Designing a minibinder for a Pedobacter helix-turn-helix regulator

A tyrosine, offering both an aromatic ring and a hydrogen-bonding hydroxyl, marks the binding site on this target, a helix-turn-helix transcriptional regulator from Pedobacter. All structures and binding outcomes here are computed rather than measured, and may be mistaken.

Target sequence: MKKEAGIVIKAIRLRLGYKQEYVAQKINISASLLGHIENGRVGLDIDKLYLLANLYHVLPRNILEIAIELYKNKTEDGLDRAISYITTK

Starting binder, 90 residues: SSKKKVTRKEVIDLAIEVFKEKGYDPELVYSLENMTPEEKDEAIDKNAEELGKEGLLALWAVAALLAAEQGSKNGQPFAEDILELIRSLR

Co-folded model of the target and the binder:
């Protein structure tokens, strides 16, 4: 699941037009650590989940739901639509 | 105040209830307490294909709560969000 969570937070960041360095600075982690989280090498813990969700103006549960659906669907088809839906509200 | 705090135990109990309702082995949820963070990640990935969305979310949520430090400011909000989300999926 850490791989899917990483894909989702990366897709949101890219949709919003944020650079890794900007996001990392805002949540007080290194850009390298954020990269590892987005690539699924490091798990997304609860505190970072909430910091990212707040920064991105999405609900933490939206990230969890999309990650679960990404895993179950075995494809990134529909990911951009799901991200668009939660980021335009 | 009249507001209830959601406990880690309540999330674990709900996950067990979900597992029993869906015919999954509830021992998988109980076993998380004795795992390292790496072992928890492996247990989730090993069982993810066989679990439904509700079961996978429940297992992942319990693992994340158990990995969090007691006293994390987001543990309580996370527990509340997960209870609501799992109930909405049932």
């Amino acid at each position: 699941m850490k791989k899917e969570a990483g894909i989702v937070i990366k897709a949101i960041r890219l949709r919003l037009g944020y650079k890794q360095e900007y996001v990392a600075q805002k949540i007080n982690i290194s850009a390298s650590l954020l990269g590892h989280i987005e690539n699924g090498r490091v798990g997304l813990d609860i505190d970072k989940l909430y910091l990212l969700a707040n920064l991105y103006h999405v609900l933490p549960r939206n990230i969890l739901e999309i990650a679960i659906e990404l895993y179950k669907n075995k494809t990134e088809d529909g990911l951009d639509r799901a991200i668009s839906y939660i980021t335009t509200k | 105040s009249s507001k209830k705090k959601v406990t880690r135990k309540e999330v674990i109990d709900l996950a067990i209830e979900v597992f029993k309702e869906k015919g999954y082995d509830p021992e998988l949820v109980y076993s998380l307490e004795n795992m390292t963070p790496e072992e928890k990640d492996e247990a989730i990935d090993k069982n993810a294909e066989e679990l439904g969305k509700e079961g996978l979310l429940a297992l992942w949520a319990v693992a994340a709560l158990l990995a969090a430090e007691q006293g994390s400011k987001n543990g309580q909000p996370f527990a509340e969000d997960i209870l609501e989300l799992i109930r909405s999926l049932r």

That tyrosine, target Tyr50, meets binder helix 5, while binder helix 4 covers target Leu64 and Ile68. Each step edits the parent, meaning the best design so far, and is compared with it.

1. Binder Trp60, in helix 4, touches target Met1, Ala5, Leu64, Ala67 and Ile68. What does W60F do? Prediction: The variant is expected to be a weaker binder, and the parent stays. Phe60 reaches only Met1 and Ile68, and the losses elsewhere include binder Asp41's salt bridge to target Lys2. In this parent, the smaller ring probably leaves hydrophobic surface uncovered.

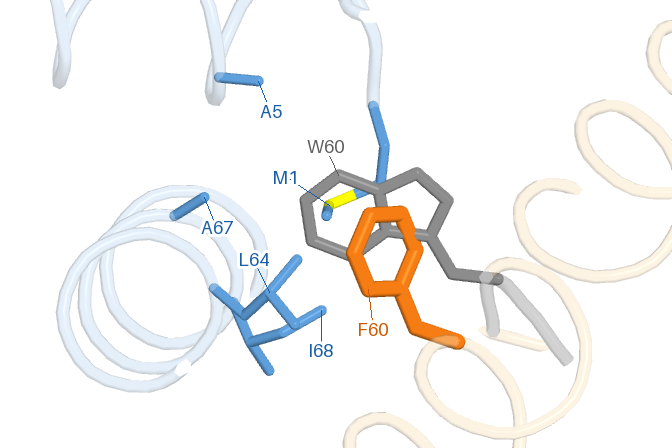
W60F, with the old side chain in gray, the new in orange, and target Met1, Ala5, Leu64, Ala67 and Ile68 in blue. Throughout, dashed lines are the polar contacts of just the one model drawn; only those that persist from model to model count as bonds in the text.

2. Binder Leu57, also in helix 4, rests against target Ile68. How does L57I fare? Prediction: A weaker binder is expected, so leucine remains. Ile57 still meets Ile68 and binder Ile82 gains target Ile46, but binder Ile44 and Leu56 lose target Met1, and binder Lys53 loses Ile68. Branching next to the backbone may shift how the helix sits.

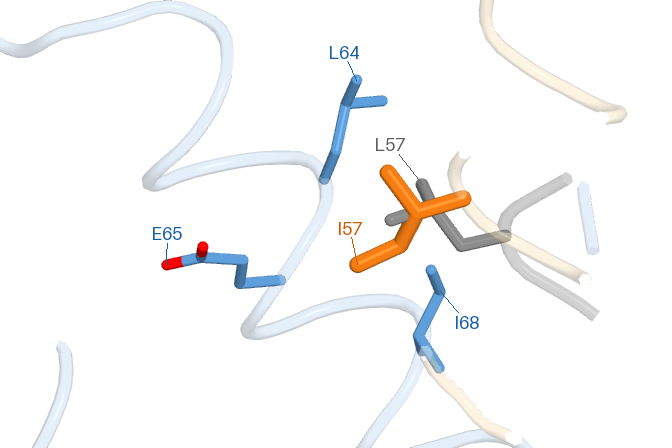
L57I beside target Leu64, Glu65 and Ile68.

3. Binder Glu49, in helix 3, only grazes target Tyr71, Lys72 and Lys74. What follows from E49P? Prediction: Binding is expected to be about the same, and the edit is not kept. Pro49 brushes Tyr71 and Lys72, and there was apparently little interaction to lose in this parent.

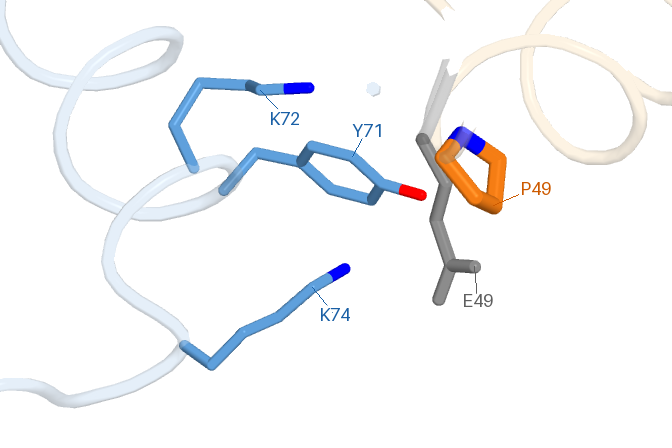
E49P near target Tyr71, Lys72 and Lys74.

4. Binder Pro77, in helix 5, lies against target Tyr50 and makes a backbone hydrogen bond to it. What is the effect of P77K? Prediction: This design is expected to be a stronger binder and becomes the parent. Lys77 touches Tyr50 without that bond. Binder Lys53 gains a salt bridge to target Glu65, and binder Lys73 a backbone hydrogen bond to target Asp47, while some contact with target Met1 and Ile68 goes. Removing proline's backbone constraint may let the binder settle differently.

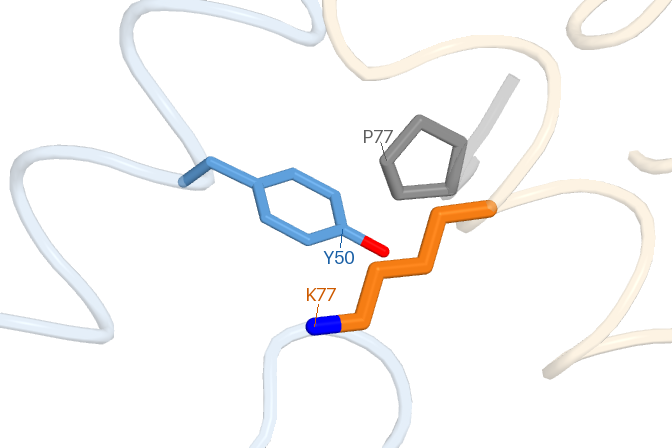
P77K beside target Tyr50.

5. Binder Lys40, in helix 3, has no lasting contact with the target. What happens with K40I? Prediction: The expected result is a stronger binder, and the edit is carried forward. Ile40 makes no lasting contact either, so the interface does not explain the gain. An effect on the binder's own fold is possible.

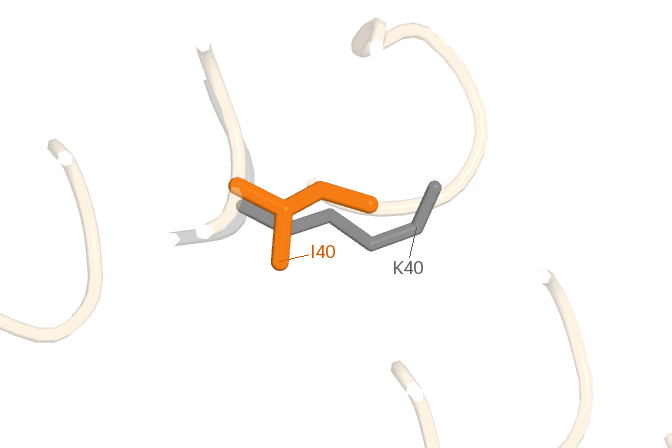
K40I, with no target residue close enough to be drawn.

6. Binder Asn74, in helix 5, touches target Tyr50 and makes both side-chain and backbone hydrogen bonds to target Asp47. How does N74M compare? Prediction: It is expected to be a weaker binder and is dropped. Met74 retains the backbone bond and the Tyr50 contact, but its side chain cannot donate a hydrogen bond to the carboxylate, which is the likely cost.

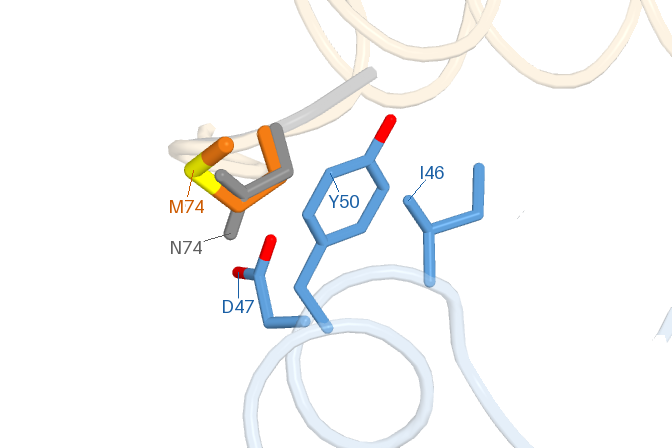
N74M with target Ile46, Asp47 and Tyr50.

7. In the current parent, binder Trp60 contacts only target Leu64. What does W60F do here? Prediction: This time a stronger binder is expected, and it becomes the parent. Phe60 touches target Met1, Leu64 and Ile68. Tryptophan has lost most of the contacts it holds in step 1, and the smaller ring seems to fit the altered interface better. An edit's effect can depend on the edits made before it.

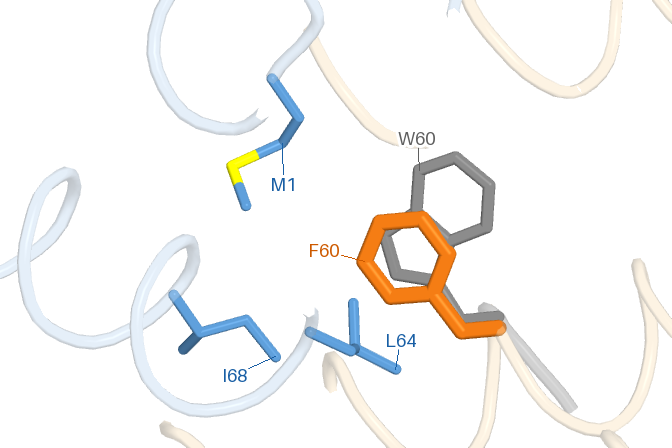
W60F with target Met1, Leu64 and Ile68.

8. Binder Ala67, in helix 4, just brushes target Ile46. What comes of A67E? Prediction: The variant is expected to bind about as well as the parent, which stays. Glu67 lies against Ile46, and binder Glu49 adds a backbone hydrogen bond to target Tyr71. Placing a charge beside a hydrophobic residue may offset the added contact.

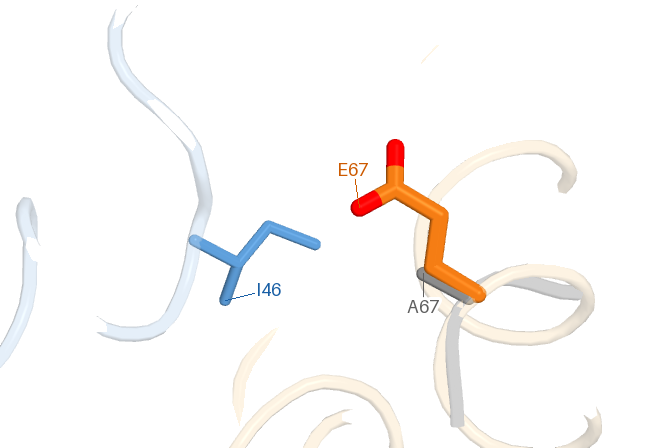
A67E next to target Ile46.

9. Binder Leu57 now touches both target Leu64 and Ile68. How does L57R fare? Prediction: A comparable binder is expected, so the parent is retained. Arg57 leaves those residues for a salt bridge with target Glu65, while binder Lys53 loses its own bridge to Glu65. The gains and losses appear to cancel.

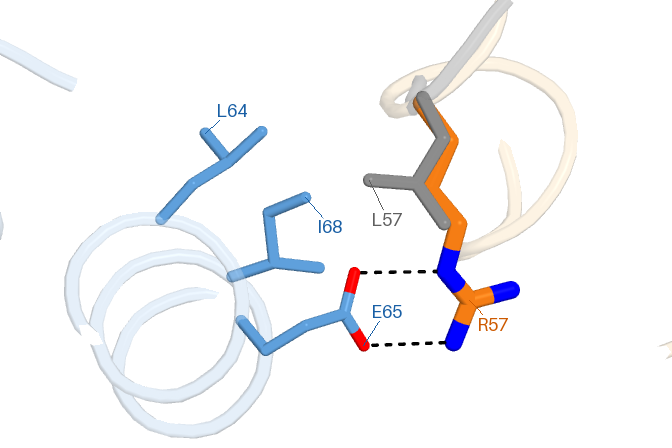
L57R with target Leu64, Glu65 and Ile68.

10. With binder Leu57 still against target Leu64 and Ile68, what does L57Y bring? Prediction: Expected binding is essentially unchanged, and leucine stays. Tyr57 contacts target Glu65 and Ile68, and binder Lys53 again loses its bridge to Glu65. The ring's broad surface may make up for what is lost.

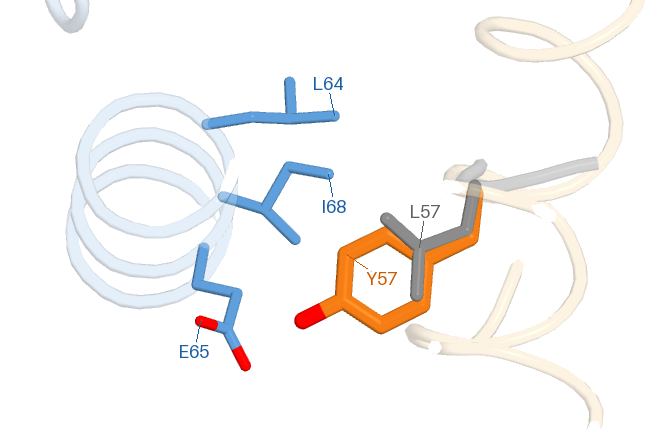
L57Y with target Leu64, Glu65 and Ile68.

11. What does L57I do in this parent, where binder Leu57 reaches target Leu64 as well as Ile68? Prediction: As in step 2, the variant is expected to be a weaker binder and is discarded. Ile57 holds only Ile68, although binder Glu49 gains a backbone hydrogen bond to target Tyr71. Since leucine and isoleucine are isomers, shape or helix preference is the probable cause.

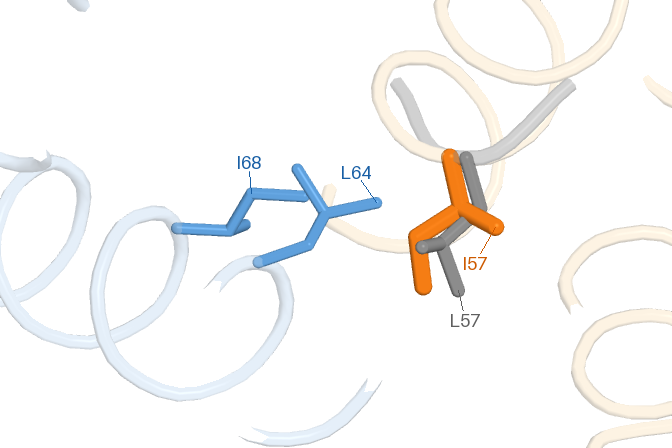
L57I beside target Leu64 and Ile68.

12. L57Q puts an amide where binder Leu57 meets target Leu64 and Ile68. What results? Prediction: The design is expected to be a weaker binder, leaving the parent in place. Gln57 gives up both hydrophobic contacts for a hydrogen bond to target Glu65, and binder Glu49's backbone bond moves from target Lys72 to Tyr71. A neutral amide probably compensates less well than arginine's charge or tyrosine's ring.

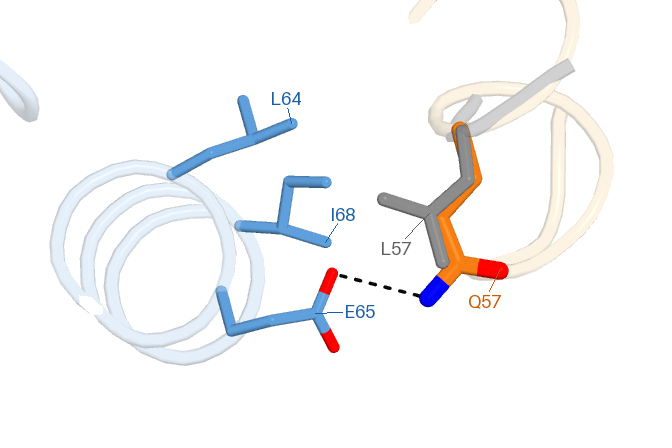
L57Q with target Leu64, Glu65 and Ile68.

13. Binder Ser72, in the loop before helix 5, hydrogen-bonds to target Asp47. What is the effect of S72D? Prediction: A weaker binder is expected, and serine is kept. Asp72 touches target Ile46 but brings its negative charge close to Asp47, and binder Lys73 and Asn74 lose their backbone bonds to that residue. Repulsion likely displaces this stretch of the binder.

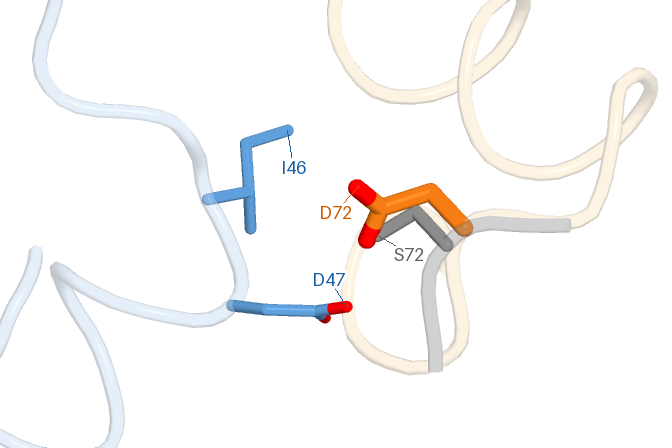
S72D near target Ile46 and Asp47.

14. Binder Phe60 spans target Met1, Leu64 and Ile68. How does F60L compare? Prediction: The leucine variant is expected to be a weaker binder and is set aside. Leu60 only skims Leu64 and Ile68, and binder Leu56 loses Ile68. Leucine appears too small to fill the space that the ring occupies.

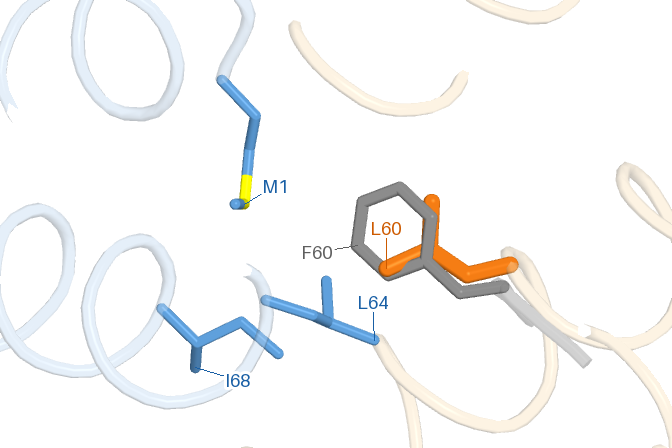
F60L with target Met1, Leu64 and Ile68.

15. Binder Phe78, in helix 5, nestles among target Ile46, Leu49, Tyr50, Pro60 and Leu64, with a backbone hydrogen bond to Tyr50. What happens with F78M? Prediction: The edit is expected to give a weaker binder and is not adopted. Met78 has the same partners, so the contacts alone do not explain this. A flat, rigid ring may fill the pocket better than a flexible chain.

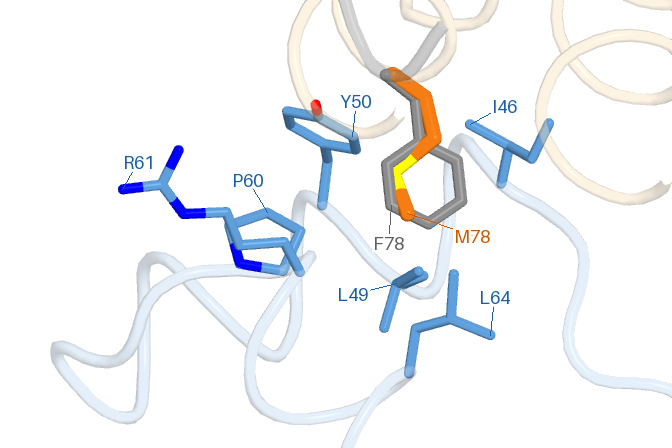
F78M among target Ile46, Leu49, Tyr50, Pro60, Arg61 and Leu64.

16. Binder Lys77 leans on target Tyr50. What does the charge reversal K77D do? Prediction: The two designs are expected to bind similarly, and lysine stays. Asp77 still touches Tyr50, though binder Asp81 loses its hydrogen bond to it. This suggests that step 4 owes more to removing proline than to adding a positive charge.

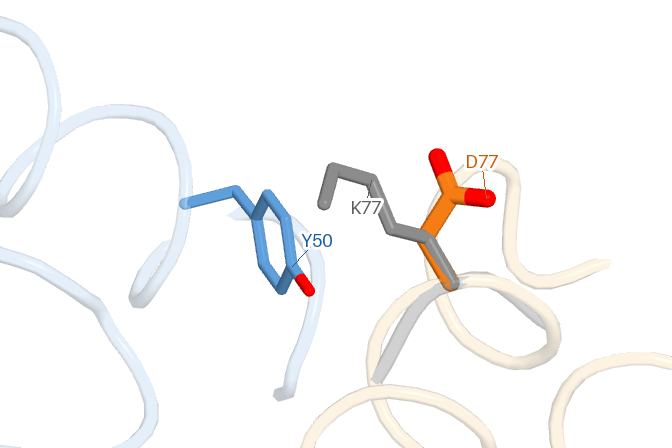
K77D beside target Tyr50.

17. Binder Leu56, in helix 4, contacts target Ile68. What follows from L56I? Prediction: No clear change in binding is expected, and the parent stands. Ile56 reaches target Met1 as well as Ile68, while binder Phe60 loses Ile68, so hydrophobic contact seems merely to be redistributed.

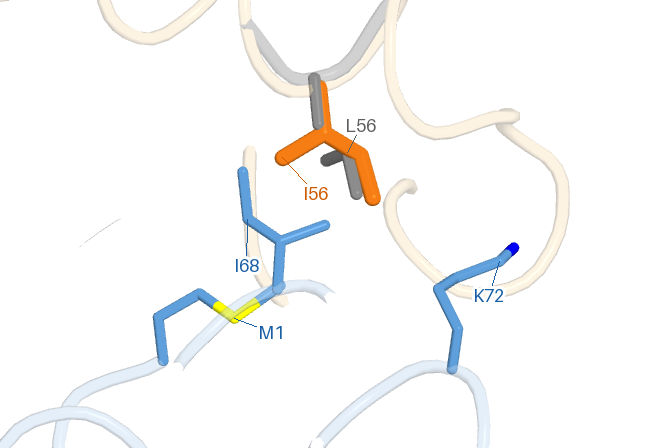
L56I with target Met1, Ile68 and Lys72.

The best design is the one from step 7, carrying K40I, W60F and P77K. It is expected to be a far stronger binder than the starting design, and its interface is modelled with confidence.

Final sequence: SSKKKVTRKEVIDLAIEVFKEKGYDPELVYSLENMTPEEIDEAIDKNAEELGKEGLLALFAVAALLAAEQGSKNGQKFAEDILELIRSLR

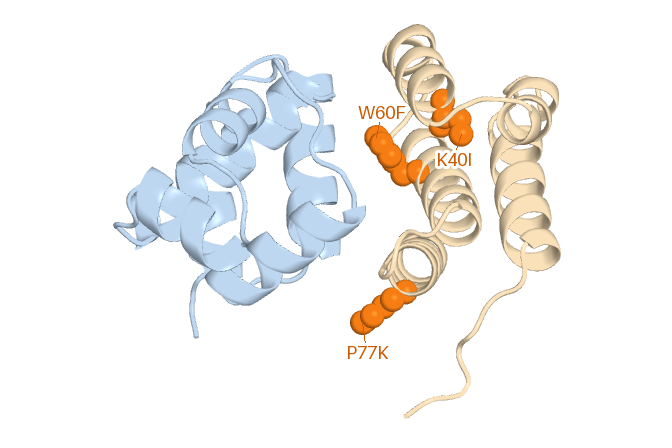
The final complex, with the target in pale blue, the binder in pale orange, and the K40I, W60F and P77K side chains as orange spheres.

The predictions favor a binder that covers the target's hydrophobic surface with well-fitted rings. Binder Phe78 is preferred to methionine in the pocket beside target Tyr50. Over target Met1, Leu64 and Ile68, binder Phe60 is preferred to leucine, and also to tryptophan once P77K and K40I are present. Leucine suits binder position 57, where arginine and tyrosine are tolerated but isoleucine and glutamine are best avoided. Binder position 56 accepts leucine or isoleucine.

Around target Asp47, the predictions favor hydrogen-bond donors, binder Ser72 and Asn74, and disfavor a negative charge at the former or methionine at the latter. In the final model, binder Lys53 also pairs with target Glu65 and Glu69, though no step edits it. Binder position 77 does well with lysine or aspartate in place of proline, and binder position 40 favors isoleucine over lysine for reasons the contacts do not reveal.